Interviewer: The target is acylphosphatase, with this sequence: MKTRLHAYISGRVQGVAFRFFAQHEARVLGLTGWVSNLYDGRVEVVAEGEREQLEQFLAELKKGPRLARVEKVEITWEEFRDEFLEFSVEYSGY

The starting binder is an antibody Fv: VH: QVQLVQSGAEVKKPGSSVKVSCKASGYTFTDYGISWVRQAPGQGLEYLGYIFSLYGFINYNDKFKGRVTITADKSTSTAYMELSSLRSEDTAVYYCARSAEDDLESTLAVWGQGTMVTVSS VL: DVVMTQSPLSLPVTLGQPASISCRSSQSLLRSLGNDYLYWFQQRPGQSPRRLIYKASDRDSGVPDRFSGSGSGTDFTLKISRVEAEDVGVYYCMQYFQDKYTFGQGTKLEIK

Predicted starting complex, target first:
Amino acid sequence: MKTRLHAYISGRVQGVAFRFFAQHEARVLGLTGWVSNLYDGRVEVVAEGEREQLEQFLAELKKGPRLARVEKVEITWEEFRDEFLEFSVEYSGY
Amino acid sequence: QVQLVQSGAEVKKPGSSVKVSCKASGYTFTDYGISWVRQAPGQGLEYLGYIFSLYGFINYNDKFKGRVTITADKSTSTAYMELSSLRSEDTAVYYCARSAEDDLESTLAVWGQGTMVTVSS
Amino acid sequence: DVVMTQSPLSLPVTLGQPASISCRSSQSLLRSLGNDYLYWFQQRPGQSPRRLIYKASDRDSGVPDRFSGSGSGTDFTLKISRVEAEDVGVYYCMQYFQDKYTFGQGTKLEIK
Repeated sequence: MKTRLHAYISGRVQGVAFRFFAQHEARVLGLTGWVSNLYDGRVEVVAEGEREQLEQFLAELKKGPRLARVEKVEITWEEFRDEFLEFSVEYSGY
Repeated sequence: QVQLVQSGAEVKKPGSSVKVSCKASGYTFTDYGISWVRQAPGQGLEYLGYIFSLYGFINYNDKFKGRVTITADKSTSTAYMELSSLRSEDTAVYYCARSAEDDLESTLAVWGQGTMVTVSS
Repeated sequence: DVVMTQSPLSLPVTLGQPASISCRSSQSLLRSLGNDYLYWFQQRPGQSPRRLIYKASDRDSGVPDRFSGSGSGTDFTLKISRVEAEDVGVYYCMQYFQDKYTFGQGTKLEIK
């Protein structure tokens, strides 16, 4: 069953290659979407795909890359919209 | 502090290959990418590609796809750029620079000294 | 692909006078949180490029405050309020988007 994961990740998560980590994990799992750094220091992720693969992706986001310290992950499950062709790193913030 | 030190000048014949090295120091090599940029004599800067070695991500400028190979050796903190099927118009200074994916402030802030590659008969 | 166009390509300036270099992008560099992915570099004769400005207007550490960047979207400007002899060189704008860099053609600044 396809769905959409929307996540906000808090902690020491910027400046630690988190977005490349997320892109790598999403591509391995066959997910589409994006990841971006927010002004407030959080990382925002939107991903679409099969629920099982999204749950695995969420587990990886909770771990983070080597230099990260993930303190909190806030999630919302949303309707699948088939909105994305790939999983991209977005540079919408600082 | 943070440094990128490149290999020395090369003189090559048309049709051959060149491999330029870029040794990084003063930071954790796998935390950042290395980009390659060249400059022909009297000309502007031209992007070739980059590597982010932690995940083996490699991106190439489509203009050079098929002739450029970018690699890295994490154990020596060294990136490499190899250009094959050399032509006279490949005569240029080749630079490496540190890339950042997750911090706009770090993008191309640190450059190597450049490596002159001369392609002549 | 994004095309970056600089003008002028050659800029002779009298010492102590202002200089202005224009950079135009073929598509908007403005992203959703209001940052422009636009950079300025200086290359002095015989040297590697040196970054001056990131995010269109933020000066790098150690860059004199006579350098300023402005503009948004597709049109950007680098200004030098009072040109000094050490400012001789070539100035490049650059955009960064999805792991790709595109440089302008360069503007050669000379003291006349």

What does the site look like?

Designer: On the target, a loop spanning Q14 to A17 leads into a helix bearing R19, F20, F21 and H24. Around them lie N37 to G41, P65 to L67, V89 and Y91. All structures and binding effects here come from a computer model's assessment of the interface, not from measurement. Numbering runs sequentially along each chain, without an antibody scheme, and each round is compared with the template, the best design so far.

Interviewer: What happens with VL Q98I, in CDR-L3?

Designer: The starting design has no reliable placement on the target, so the glutamine's partners are unknown. The substitution is predicted to be neutral, and the template stays. Trading an amide for a branched hydrocarbon leaves the placement unresolved.

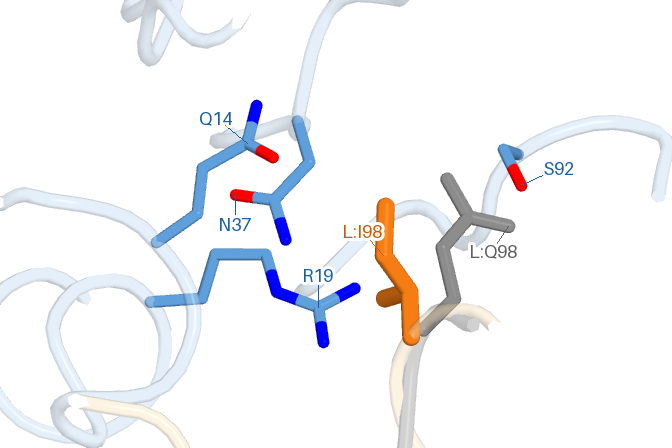
VL Q98I is shown with target Q14, R19, N37 and S92, with the old side chain gray, the new one orange and target residues blue. Only one of the repeated predictions is pictured each time, with dashes for its possible hydrogen bonds; the text counts only contacts that most of the models share.

Interviewer: And VL S32A in CDR-L1 with VL Y96F in CDR-L3?

Designer: Each removes a hydroxyl whose contacts are unknown. The pair scores about level with the template and is not kept. The model still cannot settle on a binding mode.

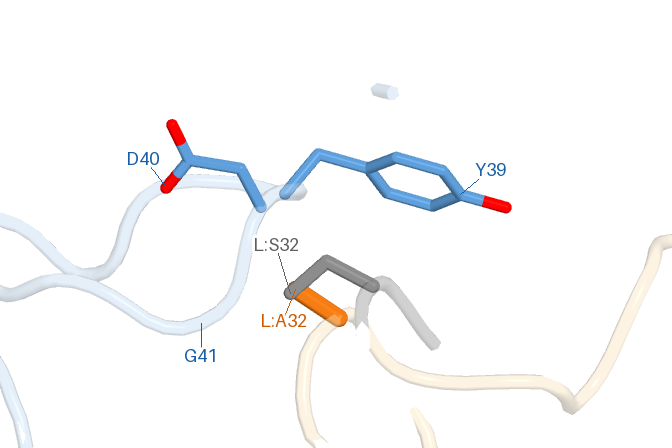
VL S32A appears with target Y39, D40 and G41.

Interviewer: What about VH D102Y in CDR-H3 with VL D99N in CDR-L3?

Designer: Neither aspartate has assignable partners at this stage. The variant comes out behind in the prediction. Losing negative charge may be costly at a site containing arginines, but neither substitution can be blamed alone.

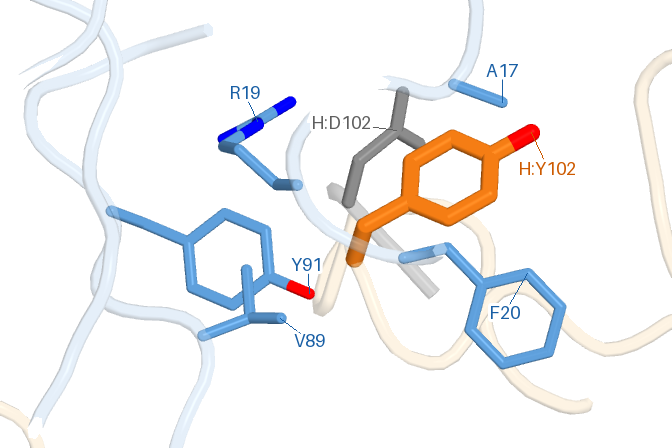
VH D102Y is drawn with target A17, R19, F20, V89 and Y91.

Interviewer: Take VH F52G in CDR-H2 with VL S32L.

Designer: Again the original contacts are uncertain. This pair is predicted to be deleterious. Glycine removes an aromatic ring and loosens the backbone, while leucine adds bulk in place of a hydroxyl. Either could be responsible.

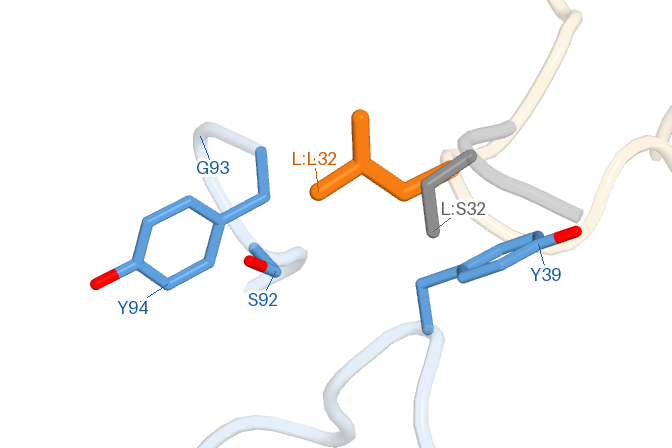
VL S32L is shown with target Y39, S92, G93 and Y94.

Interviewer: How does VH Y55F, in CDR-H2, fare?

Designer: The tyrosine cannot be placed reliably, and phenylalanine scores about the same. The hydroxyl seems dispensable here, though a comparison between unresolved complexes is weak evidence.

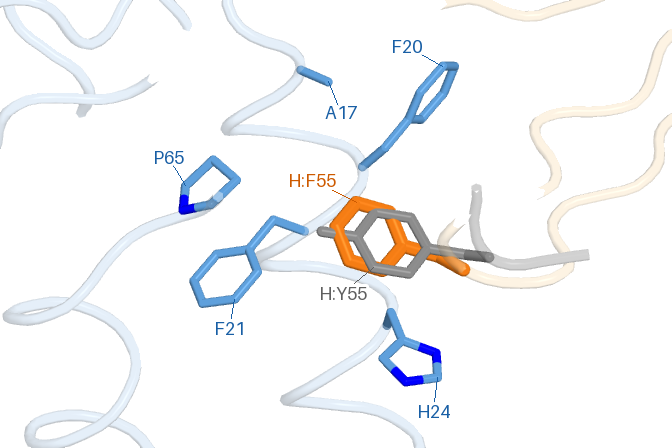
VH Y55F appears with target A17, F20, F21, H24 and P65.

Interviewer: And VH D31P in CDR-H1 with VL G34N in CDR-L1?

Designer: Their partners are likewise undefined. The variant scores below the template, which is still the starting design. Introducing proline and replacing glycine both restrict the backbone, so loop shape may suffer, but there is no dependable structure to confirm that.

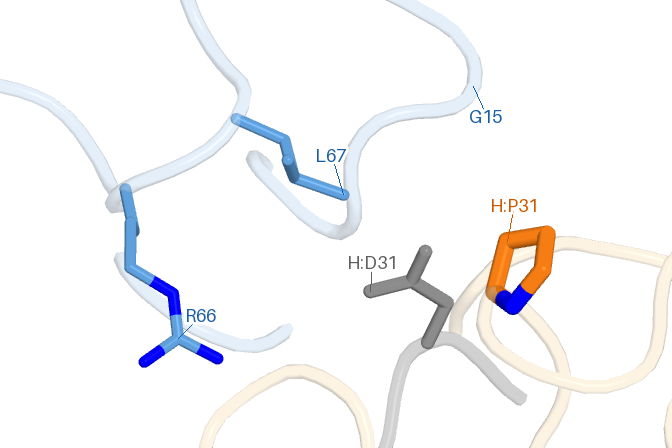
VH D31P is drawn with target G15, R66 and L67.

Interviewer: What does VH A100N do in CDR-H3?

Designer: The alanine has no contacts we can trust. Asparagine comes out ahead in the prediction, and this variant becomes the template. The complex now has a credible arrangement, with VH N100 grazing target G15 and A17. Such light contact hardly explains the gain, so an effect on loop conformation is possible.

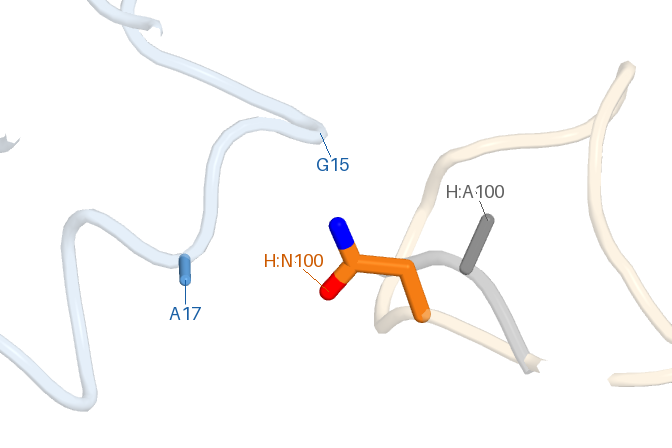
VH A100N is shown with target G15 and A17.

Interviewer: What about VL F97L with VL Q98E, both in CDR-L3?

Designer: VL F97 brushes target Y94, while VL Q98 rests against target Y91 and hydrogen-bonds to the backbone of target S92. The round is predicted to be neutral, so neither is kept. Leucine has no lasting contact, and glutamate lies against target Y91 and S92 without the hydrogen bond. That bond appears inessential, unless the substitutions offset each other.

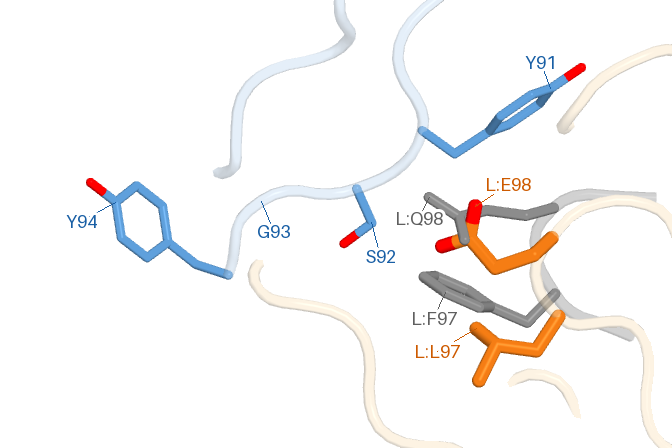
VL F97L and VL Q98E appear with target Y91, S92, G93 and Y94.

Interviewer: And VH Y55E with VL Q98H?

Designer: VH Y55 sits against target F20, F21 and H24, and VL Q98 meets target Y91 and S92. The variant scores far below the template and is dropped. Its placement becomes uncertain. A carboxylate would probably be poorly accommodated on that aromatic patch, although the histidine may contribute too.

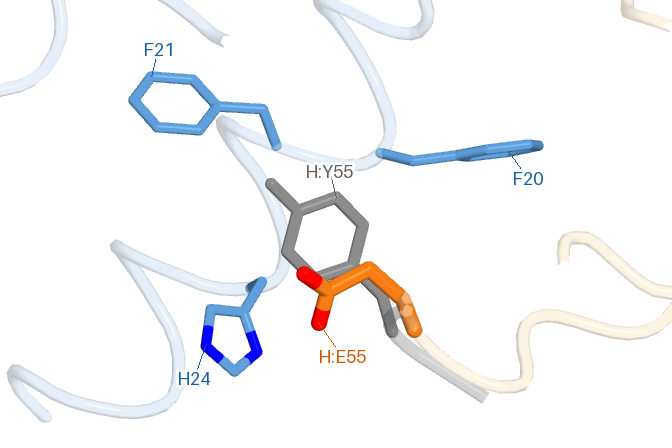
VH Y55E is drawn with target F20, F21 and H24.

Interviewer: How about VH Y55N with VL F97L?

Designer: These replace the same ring on the target helix and the ring skimming target Y94. The pair is predicted to be deleterious, and the template stands. Again no clear binding mode emerges. Since VL F97L also occurs in a neutral pair, suspicion falls on asparagine, which is small and polar for this patch.

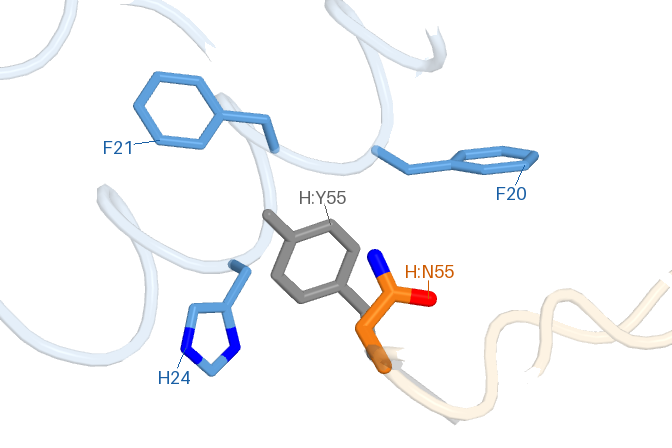
VH Y55N is shown with target F20, F21 and H24.

Interviewer: What happens with VH E101D and VH T107A, in CDR-H3?

Designer: VH E101 lies against target A17 and F20 and forms a salt bridge with target R19. VH T107 has no consistent partner. Together the substitutions are predicted to be beneficial, and both carry forward. Aspartate keeps those contacts and adds a hydrogen bond to the backbone of target A17, while alanine stays unengaged. Elsewhere, VL S32 gains a hydrogen bond to target Q14, and VL L33 bonds backbone to backbone with target Y39. The shorter acid may seat the antibody better, though this round cannot separate the two changes.

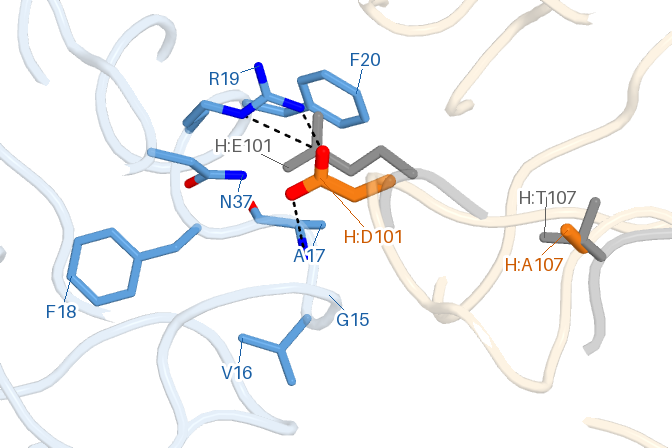
VH E101D and VH T107A appear with target G15 through F20 and N37.

Interviewer: And VH S53A in CDR-H2 with VH N100S?

Designer: VH S53 makes no persistent target contact, and VH N100 only skims target G15 and A17. The pair scores above the template and replaces it. VH S100 hydrogen-bonds to the backbone of target G15, VH A53 remains out of contact, and VH Y55 now also reaches target A17. A compact hydroxyl may suit the target loop, but the alanine could share the credit.

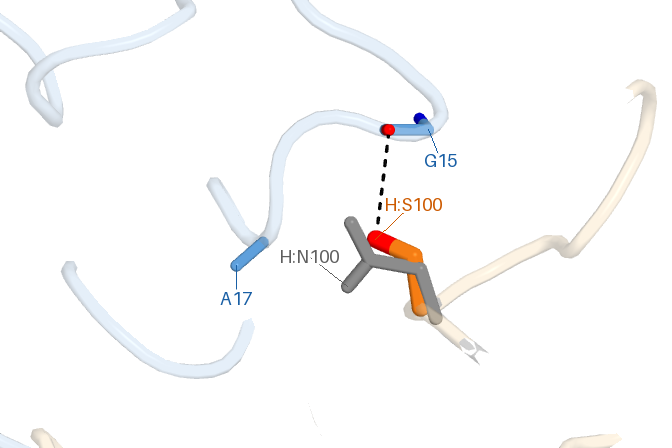
VH N100S is drawn with target G15 and A17.

Interviewer: What about VH L54E, in CDR-H2?

Designer: The leucine has no regular partner on the target. Glutamate comes out ahead in the prediction and joins the template. It has no regular partner either, so contacts do not explain the result. Longer-range attraction to the target's arginines is one possibility.

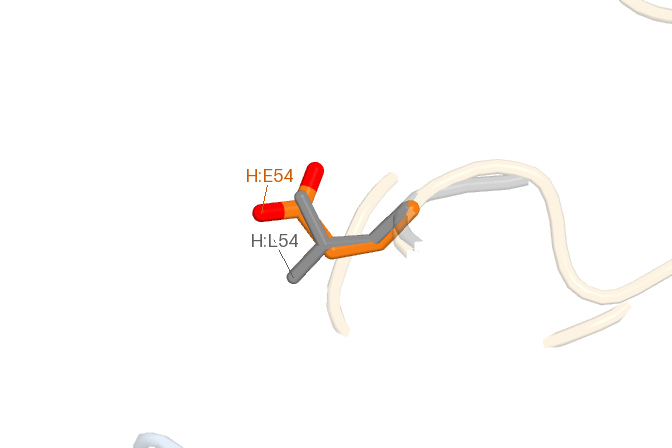
VH L54E is shown with no target residue close enough to draw.

Interviewer: How does VL R31G, in CDR-L1, fare?

Designer: The arginine makes only glancing contact with target Y39. The substitution is predicted to be strongly deleterious and is not kept. Glycine has no stable contact, and the antibody shifts. VL S32 loses its bond to target Q14, and VL L33 loses both its backbone bond to target Y39 and its packing against target D40. Glycine may make the loop too flexible to hold these neighbors in place.

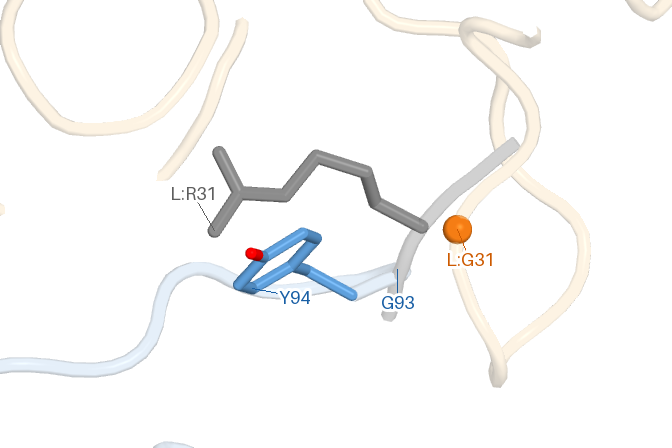
VL R31G appears with target G93 and Y94.

Interviewer: And VH Y55M?

Designer: In this template the tyrosine nestles among target A17, F20, F21, H24 and P65. Methionine falls far behind in the prediction and is discarded. The complex loses its defined arrangement. With no accompanying substitution, this suggests that hydrophobicity alone is insufficient and that the patch prefers a flat ring, consistent with the phenylalanine, glutamate and asparagine rounds.

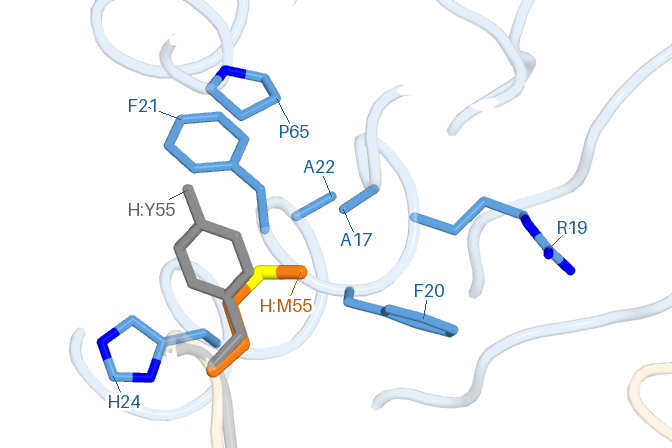
VH Y55M is drawn with target residues including A17, F20, F21, H24 and P65.

Interviewer: What does VL R31Y do?

Designer: It replaces the arginine that brushes target Y39. The variant scores about level, leaving the template unchanged. Tyrosine leans on target Y94, and VH D101 gains a backbone-to-backbone hydrogen bond with target G15. Taken with glycine, this suggests that the position needs a substantial side chain or a restrained backbone more than a positive charge.

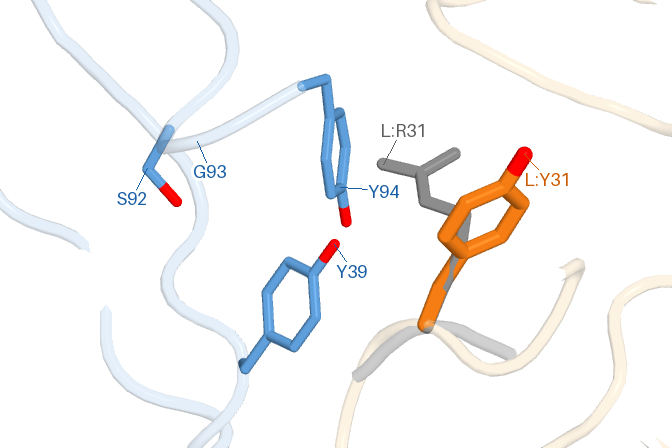
VL R31Y is shown with target Y39, S92, G93 and Y94.

Interviewer: And VH D101E?

Designer: The aspartate touches target G15, A17 and F20, bonds to the backbone of target A17 and pairs with target R19. Glutamate scores below it, so aspartate stays. Yet glutamate retains the salt bridge, lies against target A17, R19 and F20, and hydrogen-bonds to the backbones of target A17, F18 and R19. Those bonds do not explain the loss, and the extra methylene may impose strain. This isolates a predicted preference for aspartate, while the contribution of VH T107A remains unknown.

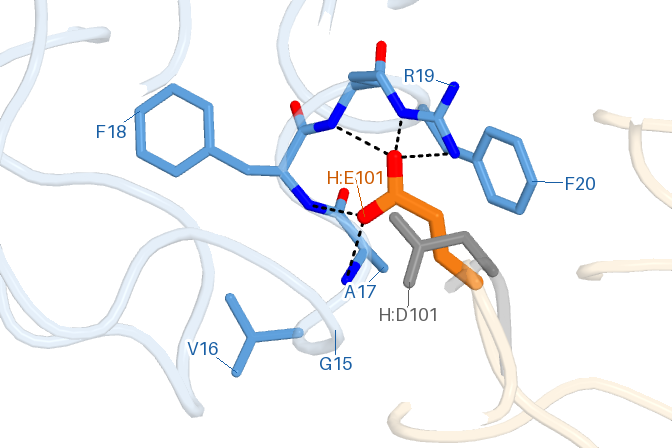
VH D101E appears with target G15, V16, A17, F18, R19 and F20.

Interviewer: Which design ranks highest overall?

Designer: The one carrying VH S53A, L54E, A100S, E101D and T107A, with VL unchanged. It scores far above the start and has a confidently predicted interface. Its sequence is: VH: QVQLVQSGAEVKKPGSSVKVSCKASGYTFTDYGISWVRQAPGQGLEYLGYIFAEYGFINYNDKFKGRVTITADKSTSTAYMELSSLRSEDTAVYYCARSSDDDLESALAVWGQGTMVTVSS VL: DVVMTQSPLSLPVTLGQPASISCRSSQSLLRSLGNDYLYWFQQRPGQSPRRLIYKASDRDSGVPDRFSGSGSGTDFTLKISRVEAEDVGVYYCMQYFQDKYTFGQGTKLEIK

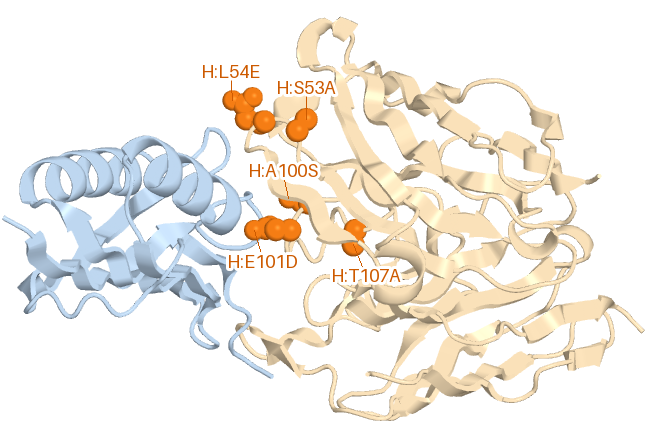
The whole final complex shows the target in pale blue and the binder in pale orange, with side chains that differ from the start as orange spheres.

Interviewer: So what does this target want from a binder?

Designer: The predictions favor aromatic rings against the target helix, notably at VH 55, with VH Y50, F52 and F57 also gathered around target F20. They favor acids facing the target's arginines: VH D101 and D102 pair with target R19, and VH D31 with target R66. At VH 101 the shorter acid is preferred. Beside it, a small serine at VH 100 bonds to the target loop, and glutamate is favored over leucine at VH 54 despite lacking a direct partner.

In the modelled complex, the VL S32 hydroxyl meets target Q14, VL L33 holds target Y39 to G41, and VL Q98 and D99 lie against target Y91. VL 97 and 98 appear to tolerate some change, and VL 31 accepts arginine or tyrosine. The predictions argue against glycine at VL 31, a longer acid at VH 101 and giving up the aromatic ring at VH 55.